The target is a HEAT repeat domain-containing protein from a Betaproteobacteria bacterium.

Target sequence: MESEETLRWPTNLDRPAIEQRIAQARAIAEKNGWQELVPLLSGLEGKPAAEIAKKVMAALDWLQTQPEQRQFALQLQMVALNLKNLKK

Starting minibinder sequence: SPDDNVTPEEIEKSAEELVSRKVRLVDKPGSPKEDAKEMEAISRIHDSYSPRKRKAVNKVVLKKLREVIKNN

Co-folded model of the target and the binder:
Amino acid sequence: MESEETLRWPTNLDRPAIEQRIAQARAIAEKNGWQELVPLLSGLEGKPAAEIAKKVMAALDWLQTQPEQRQFALQLQMVALNLKNLKK
Amino acid sequence: SPDDNVTPEEIEKSAEELVSRKVRLVDKPGSPKEDAKEMEAISRIHDSYSPRKRKAVNKVVLKKLREVIKNN
């Protein structure tokens, strides 16, 4: 069974839900040994949405240079799009 | 063959479709089940591209995502 949980993306995520998704992404990066992603996805709780989005997009840029991680990348893209709707 | 049509125009069109579907999913959600099916459909579109087309499309997708985020 595929990782369906990573594809079920509720909309209108509030900040705590977005931060939880980022923490989950960080844990996946740690498990997979993607050491370049861990600092990009760390220490983001409470940061301005624009700062968080920049870090997520940097993570996506790094993934573009790596063997394909399409589901993980899709999850991060959706996080970035949810961040655009936060008013902070 | 889809791989033979890796023109800038086809890449741009493909990237725009994917970004538009992702934006709509975030902005105009359905039920959780409908959203999961849409996410799966988006993933299958990504998977249908050759490695070369996927890389080119993804580069433009990231550019378009930055534009969407900046213009909000």
């Amino acid at each position: 069974m595929e990782s369906e949980e990573t594809l079920r993306w509720p909309t209108n995520l509030d900040r705590p839900a977005i931060e939880q998704r980022i923490a989950q992404a960080r844990a996946i990066a740690e498990k997979n040994g993607w050491q370049e992603l861990v600092p990009l996805l760390s220490g983001l709780e409470g940061k301005p949405a624009a700062e968080i989005a920049k870090k997520v997009m940097a993570a996506l840029d790094w993934l573009q240079t790596q063997p394909e991680q399409r589901q993980f990348a899709l999850q991060l893209q959706m996080v970035a799009l949810n961040l655009k709707n936060l008013k902070k | 063959s889809p791989d033979d049509n890796v023109t800038p125009e086809e890449i741009e069109k493909s990237a725009e479709e994917l970004v538009s579907r992702k934006v709509r999913l975030v902005d105009k959600p359905g039920s959780p089940k409908e959203d999961a099916k849409e996410m799966e459909a988006i993933s299958r579109i990504h998977d249908s591209y050759s490695p070369r087309k996927r890389k080119a499309v993804n580069k433009v997708v990231l550019k378009k995502l930055r534009e969407v985020i900046k213009n909000n």

All structures and binding outcomes here are computational estimates, and none has been measured.

Round 1. True or false: the binder variant p.Lys59Pro is predicted to bind less tightly than the starting design, our initial template.

Prediction: True, far less tightly. Binder Lys59, in helix 3, only grazes target Gln64. Proline makes no lasting contact, and the binder sits differently on the target. Proline lacks the backbone NH that a helix needs for hydrogen bonding, so a disturbed helix is the likely cause. The template stays.

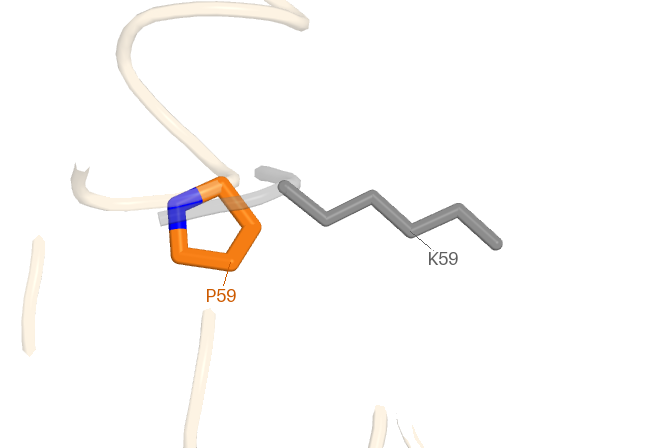
Close-up of p.Lys59Pro, with the old side chain gray and the new one orange; target residues, blue in close-ups, are too distant to appear here. Each close-up shows one of several predicted models, with close polar atoms joined by dashes; the text counts only contacts that most of the models share.

Round 2. Do p.Arg54Asp and p.Arg66Phe together reduce the binder's predicted affinity?

Prediction: Yes, affinity seems to fall sharply. In the template's helix 3, Arg54 forms a salt bridge with target Glu68 and lies against target Arg70, while Arg66 pairs with target Asp61 and touches target Met57. The variant cannot be placed reliably. Removing positive charges that face acidic partners may explain this, but the edits cannot be judged separately. Neither is kept.

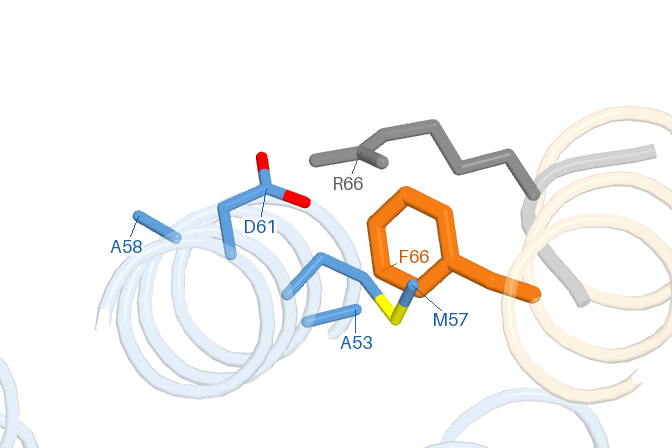
The p.Arg66Phe edit, drawn on the template's pose with target Ala53, Met57, Ala58 and Asp61.

Round 3. Would p.Asn58Thr tighten or loosen the modelled grip on the target?

Prediction: Neither, likely. Asparagine and threonine both just brush target Gln64 from helix 3. Some contacts disappear elsewhere, including the salt bridge from binder Arg54 to target Glu68, at no evident cost. The template keeps Asn58.

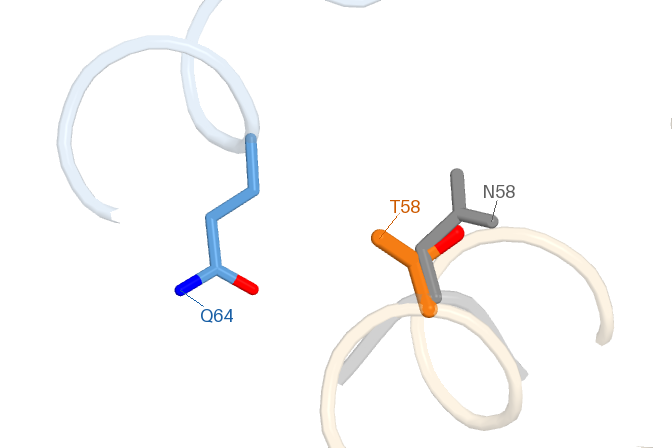
The p.Asn58Thr edit beside target Gln64.

Round 4. In the computational model, do p.Glu9Lys and p.Lys22Arg tighten or loosen the complex?

Prediction: They tighten it. Both lie in helix 1, where position 9 has no persistent target contact with either charge. Binder Arg22 does what lysine did, resting against target Leu74 and Met78 and hydrogen bonding to target Gln77. Binder Leu25 loses touch with target Met78. These contacts do not explain the gain, and neither edit can claim it alone. Both enter the template.

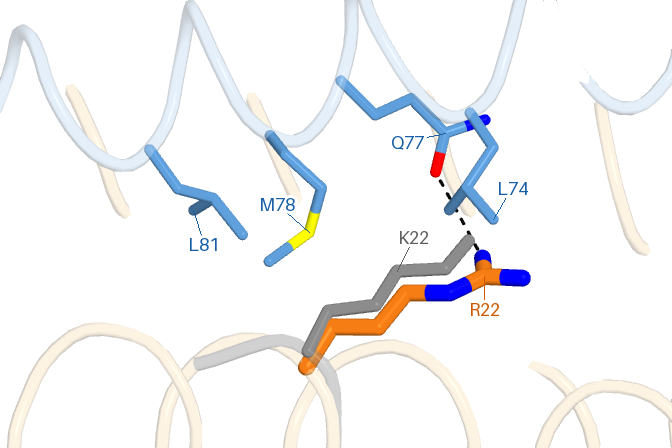
The p.Lys22Arg edit among target Leu74, Gln77, Met78 and Leu81.

Round 5. What is the expected affinity change for the variant with p.Leu65Gln and p.Ile69Glu?

Prediction: A large decrease. In helix 3, binder Leu65 nestles against target Met57, Gln77 and Leu81, and binder Ile69 against target Met57 and Ala80. The variant docks differently, with Gln65 at target Leu7 and Glu69 at target Ser3. The original, largely nonpolar patch probably offers too little to repay stripping water from polar side chains. The pair is dropped.

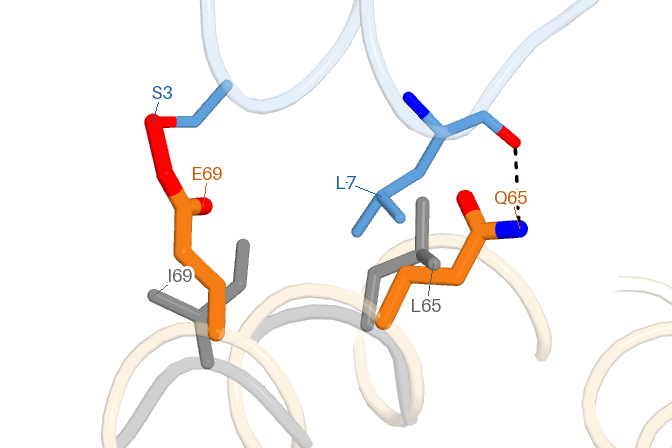
The p.Leu65Gln and p.Ile69Glu edits with target Ser3 and Leu7.

Round 6. True or false: the p.His46Met variant is predicted to bind less tightly than the template.

Prediction: False; binding is roughly equal. Binder His46, in helix 2, leans on target Arg70, which methionine only skims. Binder Arg22 also slips off target Met78, and binder Arg54 off target Arg70, without a clear penalty. His46 stays.

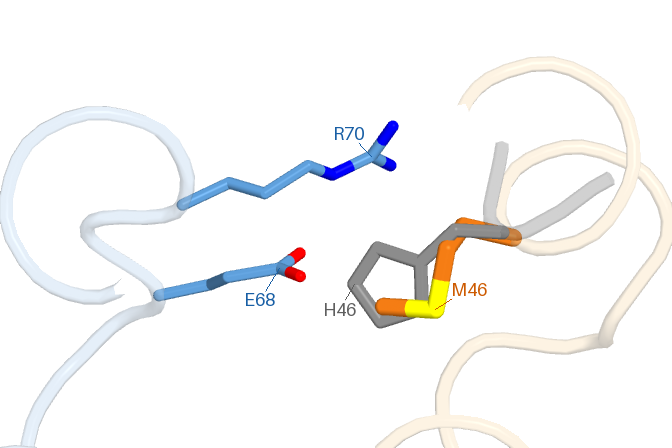
The p.His46Met edit near target Glu68 and Arg70.

Round 7. Does p.His46Ser reduce the binder's computed affinity?

Prediction: No, affinity seems steady. The small serine hardly reaches target Arg70, where histidine rested. Since both a small polar residue and a longer nonpolar one are tolerated, the histidine contact probably contributes little. The template is unchanged.

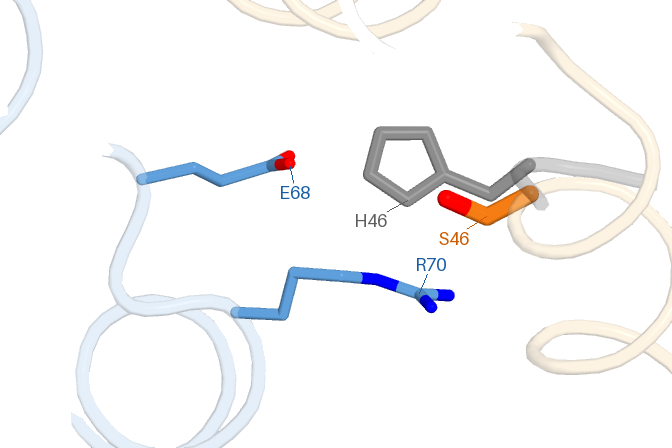
The p.His46Ser edit near target Glu68 and Arg70.

Round 8. Would p.Arg54Tyr tighten or loosen the predicted grip?

Prediction: Loosen it. Tyrosine lies against target Pro67 and Arg70, removing a close approach of positive charges but giving up the salt bridge to target Glu68. Helix 2 gains hydrogen bonds to target Arg70 and Gln71, yet binder Asp47 loses its salt bridge to target Arg70, and binder Val23 leaves target Leu81. The Glu68 bridge vanishes harmlessly in round 3, so these wider shifts may matter more. Arg54 stays.

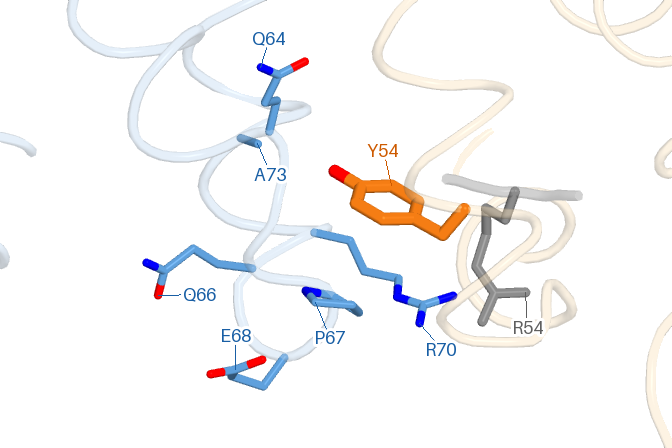
The p.Arg54Tyr edit with nearby target residues, including Pro67, Glu68 and Arg70.

Round 9. In the model, do p.Pro29Phe and p.Leu62Phe tighten or loosen the complex?

Prediction: They loosen it greatly. Binder Pro29, in a loop, touches target Thr11, and binder Leu62 fits against target Met57 and Leu60 from helix 3. No dependable arrangement emerges for the variant. An aromatic ring may crowd position 62, or the loop may need proline's rigidity; the pair cannot tell us which. Both are discarded.

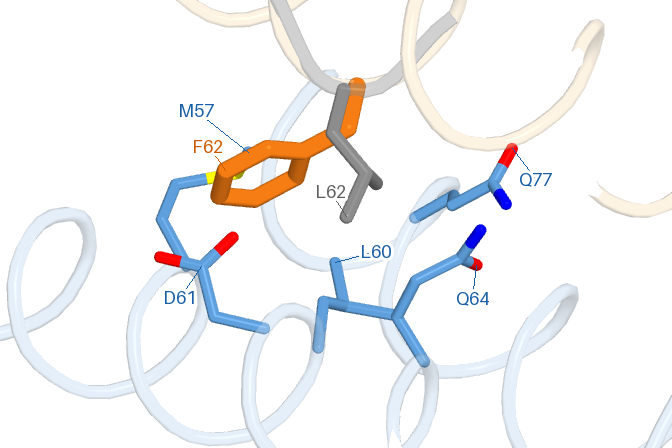
The p.Leu62Phe edit, drawn on the template's pose with target Met57, Leu60, Asp61, Gln64 and Gln77.

Round 10. What affinity change is expected from p.Pro29Asp with p.Asp47Ser?

Prediction: A steep decrease. The edits replace the loop proline that meets target Thr11 and the helix 2 aspartate that forms a salt bridge with target Arg70. The variant's placement is too uncertain to assign new contacts. A looser loop, the missing charge pair or both could be responsible. The template stands.

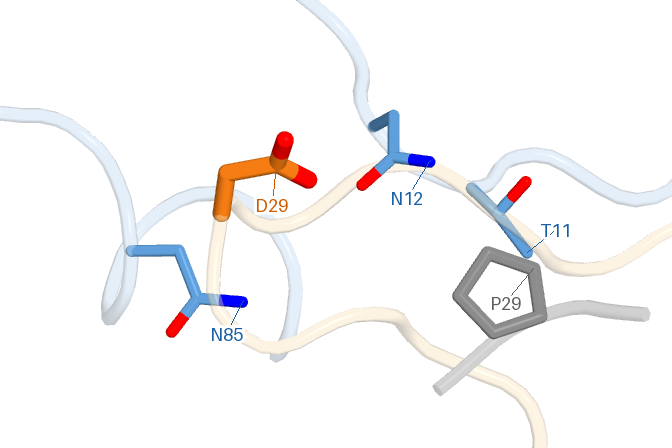
The p.Pro29Asp edit, drawn on the template's pose with target Thr11, Asn12 and Asn85.

Round 11. True or false: the variant with p.Arg22Thr and p.Leu62Trp is expected to bind less tightly than the template.

Prediction: True, by a wide margin. Binder Arg22 spans target Leu74, Gln77 and Met78, and binder Leu62 meets target Met57 and Leu60, whereas the variant finds no convincing binding position. Threonine may be too short, and tryptophan too bulky. Like round 9, this casts suspicion on aromatic rings at position 62 without isolating them. Neither edit carries forward.

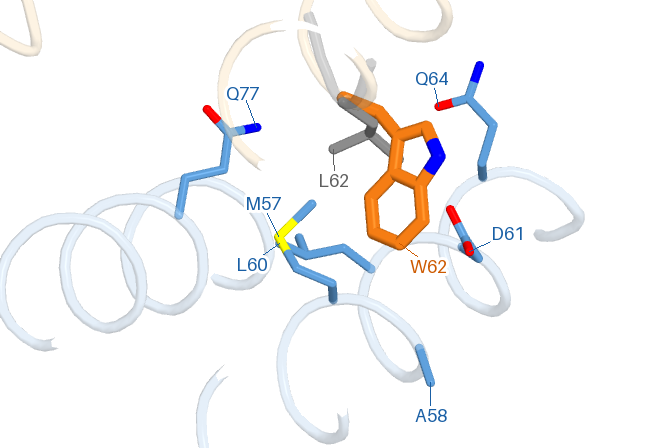
The p.Leu62Trp edit, drawn on the template's pose with target residues including Met57, Leu60 and Gln77.

Round 12. Does p.Arg66Leu reduce the binder's predicted affinity?

Prediction: Yes, affinity seems to drop a long way. Leucine keeps contact with target Met57 and adds target Ala53, but cannot replace arginine's salt bridge to target Asp61. Binder Lys59 picks up that aspartate, apparently without compensating, while other contacts go, including the hydrogen bond from binder Asp27 to target Asn85. Position 66 seems to need charge as well as a nonpolar stem. Arg66 stays.

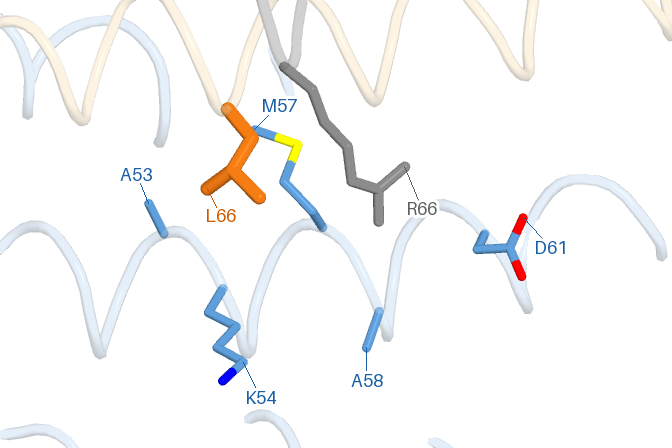
The p.Arg66Leu edit with target residues including Ala53, Met57 and Asp61.

Round 13. Would p.Arg22Met tighten or loosen the modelled hold on the target?

Prediction: Loosen it. Methionine still touches target Met78, but loses arginine's contact with target Leu74 and its hydrogen bond to target Gln77. It mimics arginine's flexible stem without the polar tip, which suggests that the tip matters. The template keeps Arg22.

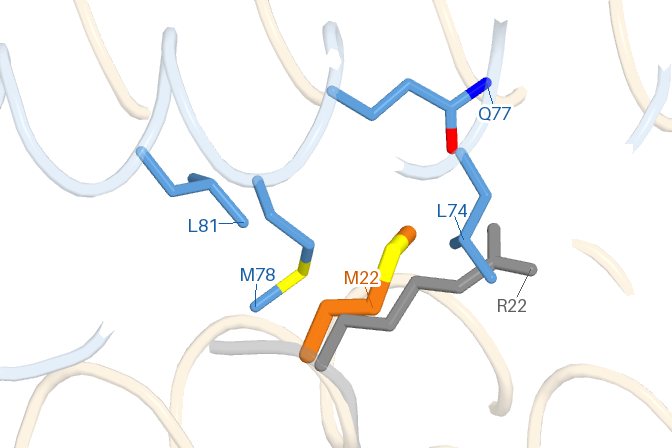
The p.Arg22Met edit among target Leu74, Gln77, Met78 and Leu81.

Round 14. In the computational model, does p.Leu65Ile tighten or loosen the complex?

Prediction: It tightens the complex. Isoleucine meets the same target residues as leucine: Met57, Gln77 and Leu81. Elsewhere, binder Val23 reaches target Lys84, the backbones of binder Val26 and target Asn12 form a hydrogen bond, and binder Asn58 gains a backbone hydrogen bond with target Gln64. Binder His46 eases off target Arg70, and binder Arg54 leaves target Glu68. Branching nearer the backbone may subtly reseat the binder while keeping the nonpolar patch covered. Ile65 joins the template.

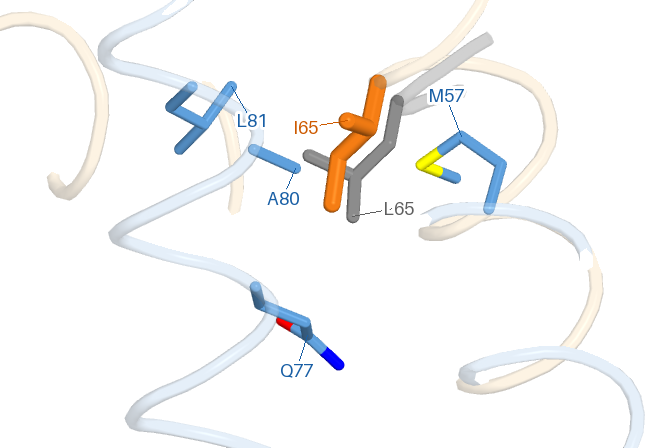
The p.Leu65Ile edit among target Met57, Gln77, Ala80 and Leu81.

Round 15. What is the expected affinity change for the p.Glu12Asp variant?

Prediction: None to speak of. The edit shortens a helix 1 side chain while preserving its charge, and neither version keeps in contact with the target. The template retains Glu12.

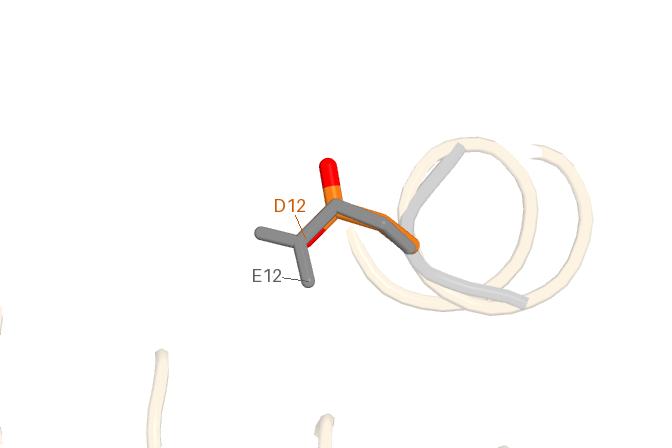
The p.Glu12Asp edit, with no target residue near enough to draw.

Round 16. True or false: the variant with p.Lys28His and p.His46Met is predicted to bind less tightly than the template.

Prediction: False; the two are about level. Binder loop position 28 has no stable target partner before or after. Binder Met46 now settles against target Arg70 and Leu74, where histidine only grazed Arg70. Other gains and losses may cancel: binder Arg54 regains its bridge to target Glu68, for example, while binder Val23 leaves target Lys84. Neither edit is adopted.

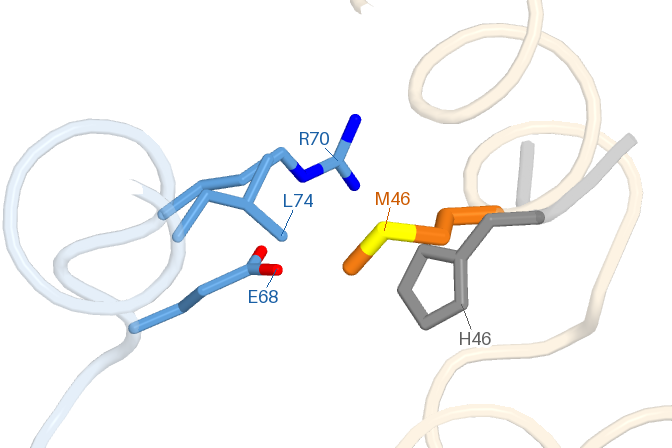
The p.His46Met edit near target Glu68, Arg70 and Leu74.

Round 17. Does p.Arg22Lys reduce the binder's computed affinity?

Prediction: No, it seems to hold steady. Like methionine in round 13, lysine keeps target Met78 and loses target Leu74, but it preserves the hydrogen bond to target Gln77. That points to the bond as the useful feature, and cautions against crediting arginine alone for round 4. Arg22 remains in the template.

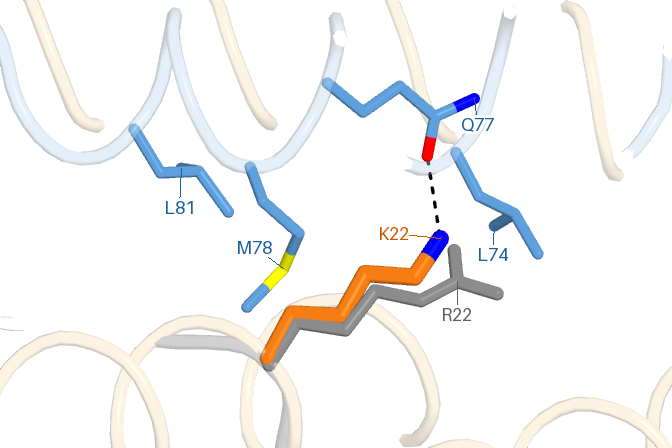
The p.Arg22Lys edit among target Leu74, Gln77, Met78 and Leu81.

Round 18. Would p.Arg22Leu tighten or loosen the predicted grip?

Prediction: Loosen it. Leucine retains target Met78 but neither the Leu74 contact nor the Gln77 hydrogen bond. Contacts also shuffle elsewhere, with binder Val23 leaving target Lys84 and binder Arg54 returning to target Glu68. Taken with methionine and lysine, this suggests that position 22 needs a long side chain able to donate a hydrogen bond. The edit is set aside.

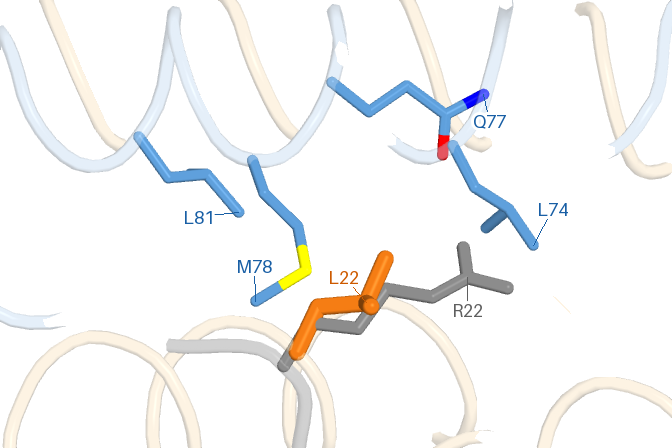
The p.Arg22Leu edit among target Leu74, Gln77, Met78 and Leu81.

Round 19. In the model, does p.Asp27Tyr tighten or loosen the complex?

Prediction: It loosens the complex. At the end of helix 1, binder Asp27 forms a salt bridge with target Lys84 and a hydrogen bond with target Asn85. Tyrosine merely rests against that lysine. Nearby, binder Val26 and Pro29 lose their links to target Asn12, although helix 3 gains some contacts. A compact acidic group probably suits this polar site better than a large neutral ring. Asp27 stays.

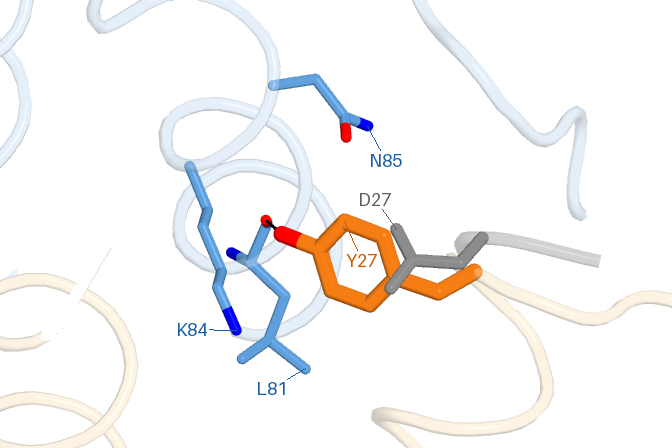
The p.Asp27Tyr edit beside target Leu81, Lys84 and Asn85.

The best design overall is the template from round 14, carrying p.Glu9Lys, p.Lys22Arg and p.Leu65Ile. It is predicted to bind far better than the starting design, and its interface is modelled with confidence.

Final sequence: SPDDNVTPKEIEKSAEELVSRRVRLVDKPGSPKEDAKEMEAISRIHDSYSPRKRKAVNKVVLKKIREVIKNN

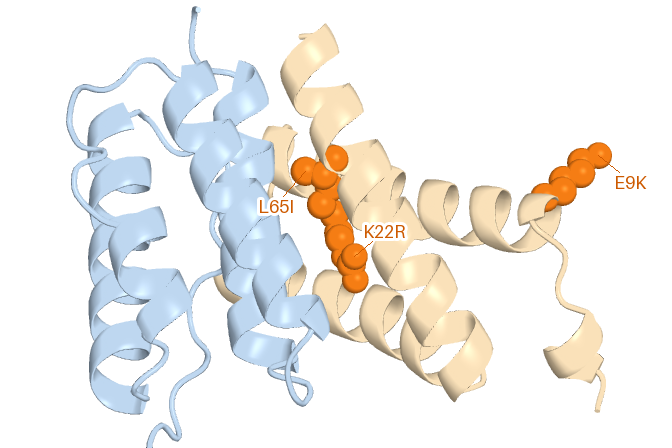
The whole final complex, with the target pale blue, the binder pale orange and the side chains that differ from the start as orange spheres.

For this target, the predictions favor an aliphatic core ringed by matched polar groups. Binder Leu62, Ile65 and Ile69 cover the target surface around Met57, Leu60, Ala80 and Leu81, with isoleucine preferred over leucine at position 65. Binder Val23, Val26, Met39 and Val68 extend this cover around target Met78 and Leu81, though no edit tests them.

Around that core, the predictions favor arginine or lysine at binder position 22 to reach target Gln77, aspartate at 27 for target Lys84 and Asn85, and arginine at 66 for target Asp61. Arginine also fares better than tyrosine at 54, although its salt bridge appears dispensable. Binder positions 12, 28, 46 and 58 tolerate the replacements tried, without gain.

The predictions argue against proline within helix 3 and against trading the polar groups at binder positions 22, 27 and 66 for hydrophobic bulk. On the less direct evidence of paired edits, they also discourage polar residues at 65 and 69, aromatic rings at 62, and replacing binder Pro29 or Asp47.